Q: What is the starting design, and how does it sit on its target?

The target, a response regulator transcription factor from Intestinimonas, possibly a single domain: MSVLYAKLMALIKRNQRNVLAGDRMEAGGITLDLARQKAFTEKREITLTPKEFALLRCLMQNKNMVMSREQLLIKCWGYDYEGESRAVDTHIKRLREKLGEHAACIKTVIKAGYRLEG

The starting nanobody, numbered sequentially along its chain: QVQLQESGGGLVQAGGSLRLSCAASGITISDYNLAWYRQTPGKQRERIAIIFTDGGTTYVDSVKGRFTISRDDAKNTMYLQMNSLIPEDTAVYYCNLIQLVGGSLEHFWGRGTQVTVSS

Predicted starting complex, target first:
Amino acid sequence: MSVLYAKLMALIKRNQRNVLAGDRMEAGGITLDLARQKAFTEKREITLTPKEFALLRCLMQNKNMVMSREQLLIKCWGYDYEGESRAVDTHIKRLREKLGEHAACIKTVIKAGYRLEG
Amino acid sequence: QVQLQESGGGLVQAGGSLRLSCAASGITISDYNLAWYRQTPGKQRERIAIIFTDGGTTYVDSVKGRFTISRDDAKNTMYLQMNSLIPEDTAVYYCNLIQLVGGSLEHFWGRGTQVTVSS
Repeated sequence: MSVLYAKLMALIKRNQRNVLAGDRMEAGGITLDLARQKAFTEKREITLTPKEFALLRCLMQNKNMVMSREQLLIKCWGYDYEGESRAVDTHIKRLREKLGEHAACIKTVIKAGYRLEG
Repeated sequence: QVQLQESGGGLVQAGGSLRLSCAASGITISDYNLAWYRQTPGKQRERIAIIFTDGGTTYVDSVKGRFTISRDDAKNTMYLQMNSLIPEDTAVYYCNLIQLVGGSLEHFWGRGTQVTVSS
């Protein structure tokens, strides 16, 4: 009974992760709850502004790929954004400060942009 | 020099279809995000569709399900397939390319093509 129960619970957990993949994202020790627009590290909620959340989501959606400042501006600030591209750098800095020890998952790729690894 | 040239506009009955083309020169479009805008007299240009470099697309609600943006990188051309046209779609349609220049996003525009939908 206990061995069967343990196998069933493990299968349910795998299915729940698969079902929640569209509503949740995980990478680099960070979890995003897309429905609630909330971010977590290791069981601690991180308070992000809407723009910081959008930026983190964009990096996680494209994990392990270099995202240029142009791509991040257009996807996170919008096609009609009229400000400067250094807004991306400012928000990356804020994200890193808020992520603490998990900031290491966001890599700067010199002259190319940013990449989230995980 | 970047140049964008729209074609395929014209007069069409409500319920009909048109396909707009935007031929580009001076750039390779596969490297850039592209969009269609439209404008009626006295109003600001409205972005109606985007195609991103990764192939993703977005649409405003008023055209979603009726219009399809696409591109053919081999022909260096972007398209807008417009189906189930209604008189409210009457406008000048512009193709648009965005490029990061000097730390800011810069828009490049075509001359526009008139679409007129009669009832």

A: All structures and outcomes here are computed, not measured. The binder surrounds the target's loop residue Y79 with side chains from its CDRs and framework, while framework Y37 and R47 hold target D80. CDR1 and CDR2 meet a target helix at I74 and K75, and CDR3 reaches across to target S85.

Q: In CDR1, N33 rests against target I74 and hydrogen-bonds through its backbone to Y79. Is N33I likely to make the binder stickier?

A: No, it is predicted to be less sticky, with no reliable placement. A branched, greasy side chain may fit poorly here.

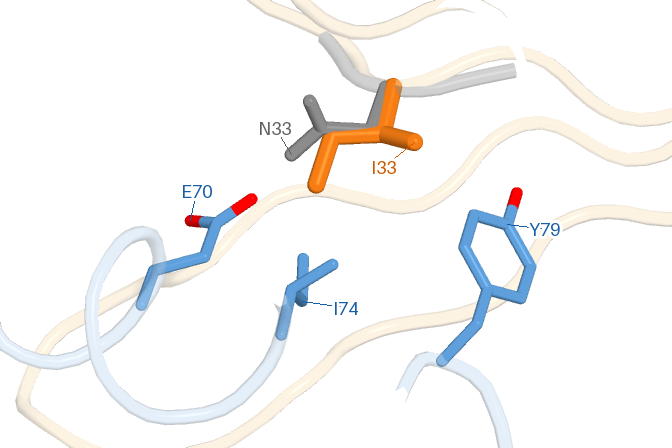
N33I overlaid on the earlier pose near target E70, I74 and Y79, with the old side chain gray, the new one orange and target residues blue. Dashes in these pictures mark polar contacts in a single prediction; only those that persist from model to model count as bonds in the text.

Q: D54 in CDR2 forms a salt bridge with target K75. Is D54N worth pursuing?

A: No, predicted binding is worse, and the pose is uncertain. Asparagine keeps the size but drops the charge, which probably matters.

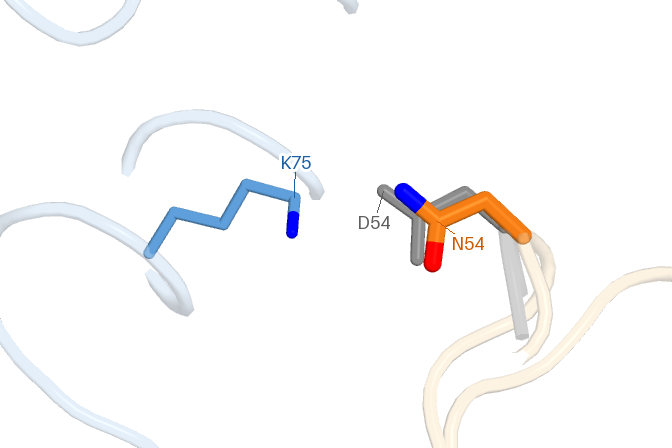
D54N overlaid near target K75.

Q: F52 in CDR2 touches target I74, and L100 in CDR3 touches E70 and S85. How would you classify F52I with L100N?

A: Strongly affinity-reducing in the prediction, without a dependable pose. Lost hydrophobic contact could explain it, but neither swap is isolated.

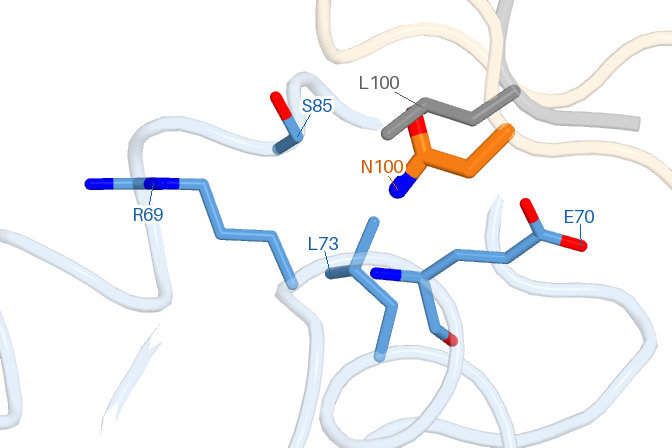
L100N overlaid near target R69, E70, L73 and S85.

Q: L105 in CDR3 lies against target L73 and I74. Does L105Y impair binding?

A: Yes, modelled binding is badly impaired, and no clear pose emerges. Tyrosine may be too large or polar for this hydrophobic patch.

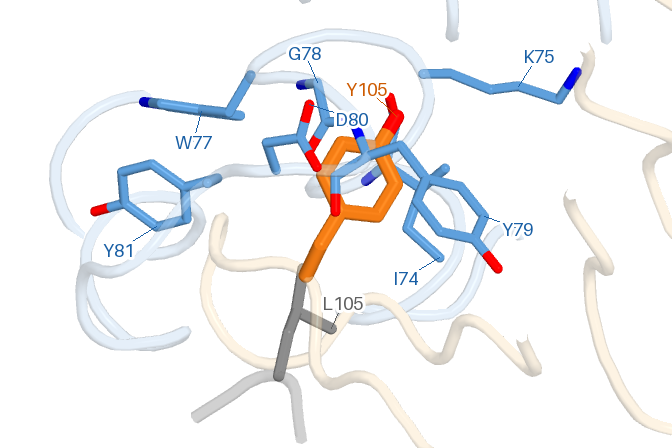
L105Y overlaid near target I74, Y79 and Y81.

Q: T53 in CDR2 grazes target Q71. With only T53Y changed, would binding stay the same?

A: No, it is expected to decrease, and placement is uncertain. So faint a contact doesn't explain why.

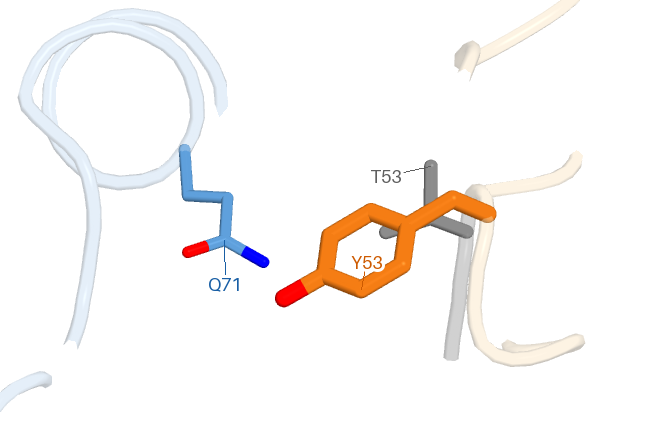
T53Y overlaid near target Q71.

Q: G103 in CDR3 hydrogen-bonds through its backbone to target S85. Is G103A likely to be stickier?

A: No, it is predicted to be far less sticky, with no settled pose. Even a methyl group may obstruct this close approach or strain the loop.

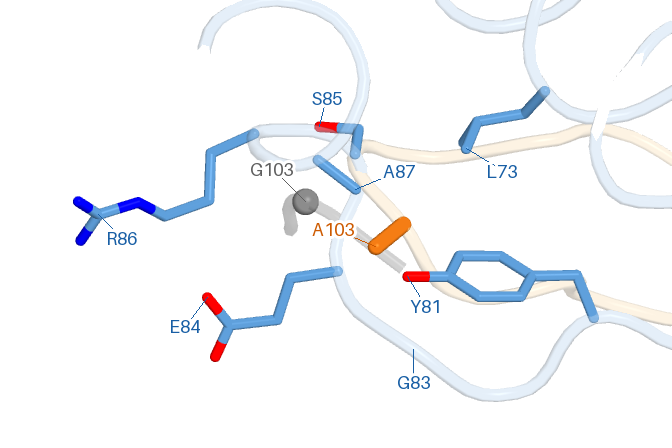
G103A overlaid near target G83, E84 and S85.

Q: D54 pairs with target K75, while L97 in CDR3 brushes Y79. Is D54T with L97V worth pursuing?

A: No, computed binding is worse and the pose unreliable. Charge loss would fit the D54N result, though L97V may contribute.

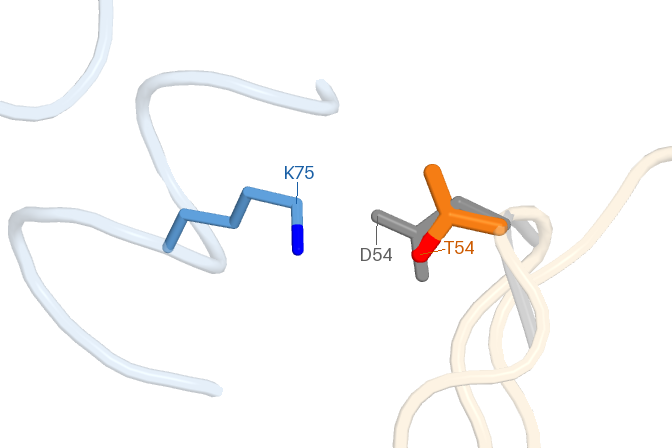
D54T overlaid near target K75.

Q: N96 in CDR3 hydrogen-bonds to target Y79, which L97 only skims. How does N96H with L97I classify?

A: As sharply affinity-reducing in the prediction, with placement unresolved. Histidine may crowd Y79, but the swaps cannot be separated.

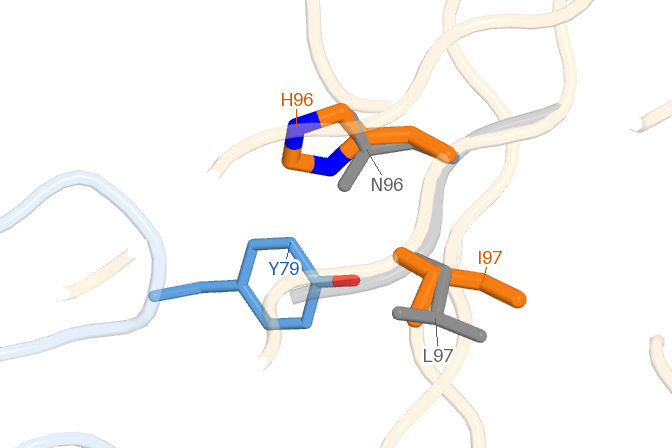
N96H and L97I overlaid near target Y79.

Q: L34 in CDR1 has marginal contact with target Y79, and G103 bonds to S85. Does L34A with G103S impair binding?

A: Yes, severely in the model, leaving no trustworthy pose. This agrees with G103A in suggesting a need for glycine, although L34A is not tested alone.

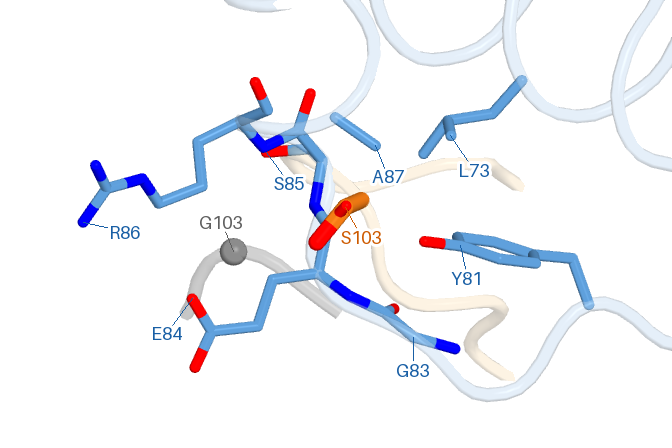
G103S overlaid near target G83, E84 and S85.

Q: If L34Y, at that same marginal contact, were the only change, would binding stay the same?

A: Yes, about the same by prediction. Y34 still just grazes target Y79, so it probably adds little, though binder A35 gains a backbone hydrogen bond to Y79. The starting sequence remains the working design.

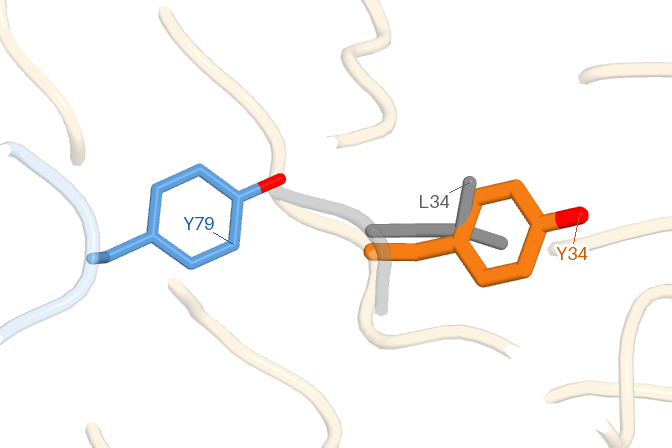
L34Y near target Y79.

Q: H107 in CDR3 rests on target Y79 and hydrogen-bonds to its backbone. Is H107R likely to be stickier?

A: Yes, it is predicted to be stickier and becomes the working design. R107 keeps both contacts as the pose shifts. Binder R45 now touches target Y79, R47 bonds to the I74 backbone, and F52 reaches Q71. Binder N33 loses its bond to Y79, A35 its packing there, and Y37 its bond to D80. Arginine's reach and positive charge may suit this acidic loop.

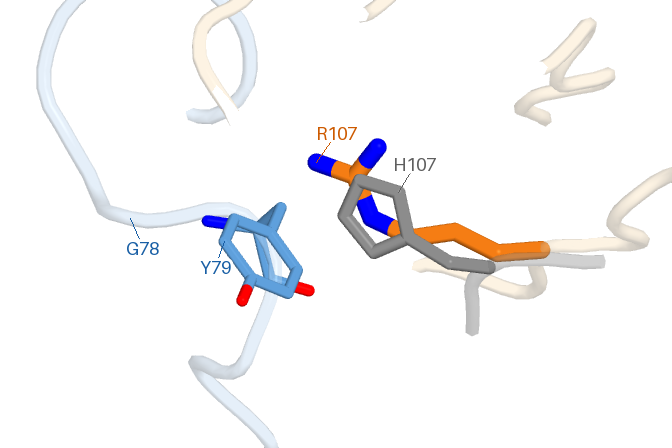
H107R near target G78 and Y79, with the old binder overlaid on the new pose.

Q: In CDR3, I98 contacts target I74, and L105 contacts L73 and I74. Is I98F with L105W worth pursuing?

A: No, predicted binding is much worse, with no convincing pose. Two large rings may overfill the patch, echoing L105Y, but their separate effects are unknown.

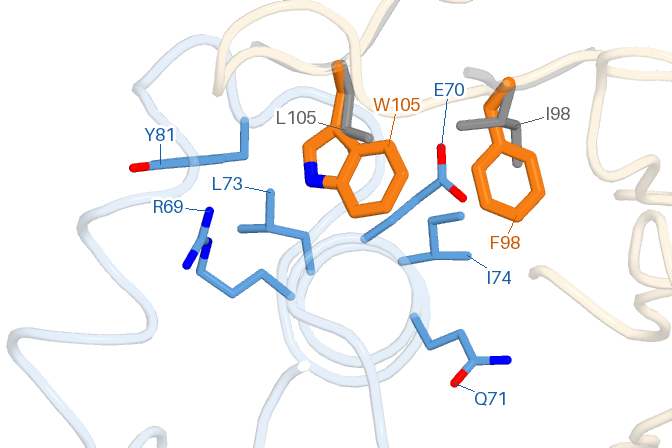
L105W and I98F overlaid near target L73, I74 and Y81.

Q: G56 in CDR2 has no consistent target contact. How would you classify G56D?

A: Heavily affinity-reducing in the prediction, although D56 forms a salt bridge with target K75. The pose shifts, restoring some starting contacts with target Y79 and D80, while binder N33 loses a bond to E70 and the recent R45 and R47 gains vanish. These trades don't clearly explain so large a drop; CDR2 may need glycine's flexibility.

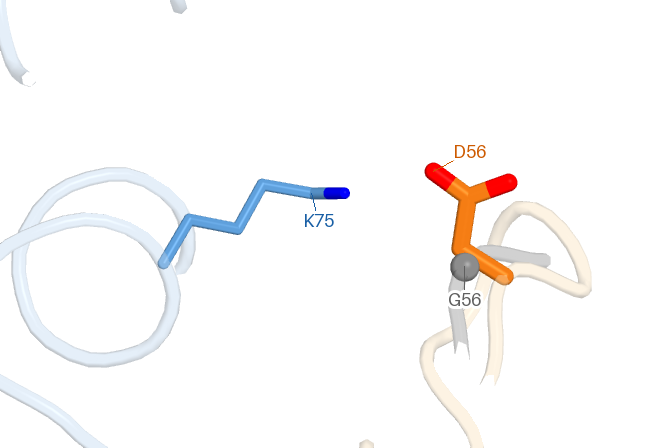
G56D near target K75, with the old binder overlaid on the new pose.

Q: I98 touches target I74, and S104 in CDR3 skims E82, G83 and E84. Does I98L with S104R impair binding?

A: No, modelled binding improves, and both swaps join the working design. L98 contacts target I74 and Y79. R104 lies along target E84, forms a salt bridge with it, and hydrogen-bonds to the E82 backbone. The pose shifts, recovering the N33, A35 and Y37 contacts lost with H107R and giving up those gained at R45, R47 and F52. Charge complementarity is a plausible reason, but neither swap can take sole credit.

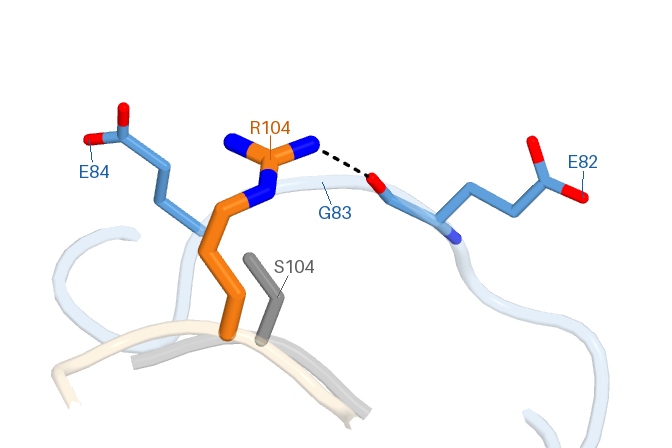
S104R near target E82, G83 and E84.

Q: R107 now hydrogen-bonds to the backbone of target Y79 and Y81 and rests on D80. With only R107A changed, would binding stay the same?

A: No, it is expected to fall steeply, and the pose becomes uncertain. Alanine's side chain cannot supply those bonds, which suggests they matter.

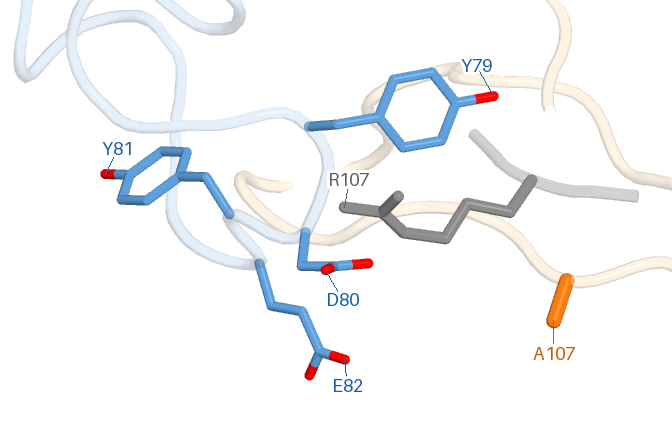
R107A overlaid near target Y79, D80 and Y81.

Q: F52 sits against target I74. Is F52M likely to be stickier?

A: Yes, it is predicted to be stickier and is carried forward. M52 touches target Q71, I74 and K75. Its flexible, unbranched chain probably follows the helix better than a rigid ring, or than the branched isoleucine tried alongside L100N.

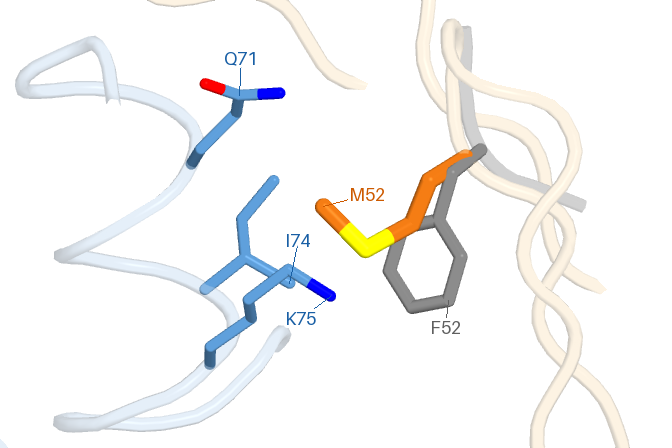
F52M near target Q71, I74 and K75.

Q: Returning to R107, with its bonds to the target backbone at Y79 and Y81, is R107W worth pursuing?

A: No, computed binding is far worse, with no credible pose. Bulk apparently cannot replace a well-placed polar group like that of arginine or the original histidine.

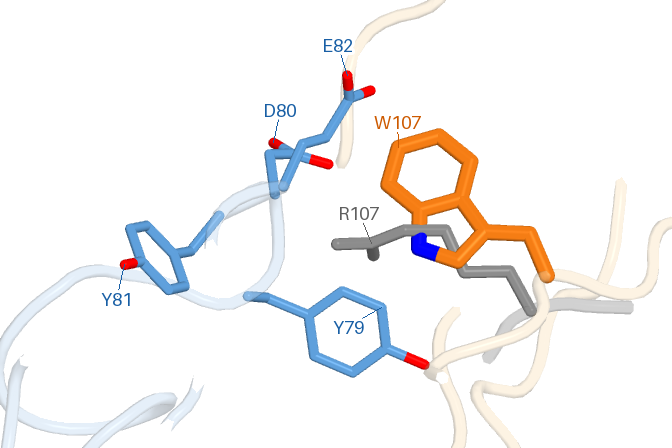
R107W overlaid near target Y79, D80 and Y81.

Q: Which design is best overall?

A: The one carrying F52M, I98L, S104R and H107R. It is predicted to bind far better than the start, with a confidently modelled interface.

Its sequence: QVQLQESGGGLVQAGGSLRLSCAASGITISDYNLAWYRQTPGKQRERIAIIMTDGGTTYVDSVKGRFTISRDDAKNTMYLQMNSLIPEDTAVYYCNLLQLVGGRLERFWGRGTQVTVSS

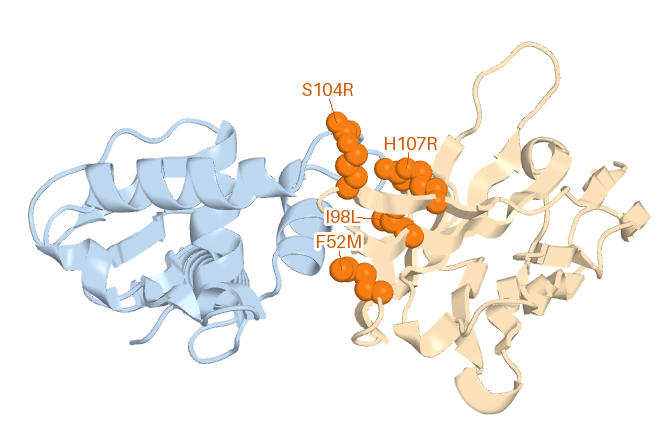
The final complex, with the target pale blue, the binder pale orange and changed side chains as orange spheres.

Q: What does this target want from a binder?

A: The predictions favor enclosing target Y79 with binder N33, A35, Y37, R47, I50, N96 and L98, while Y37 and R47 also hold D80. Along the target helix spanning E70 to K75, they favor non-aromatic hydrophobic side chains: methionine at binder position 52 and leucines at 98, 100 and 105. The target's acidic loop suits long, positive hydrogen-bond donors, with arginine at 107 and probably at 104. Glycine at 103 appears to allow backbone pairing with target S85.

They disfavor large rings at 53 and 105, alanine or tryptophan at 107, isoleucine at 33, and replacing G103. Removing the charge at 54 also fares poorly in the starting design, though its salt bridge is not among the final contacts. Aspartate at 56 is disfavored too, a reminder that a new salt bridge alone does not guarantee better predicted binding.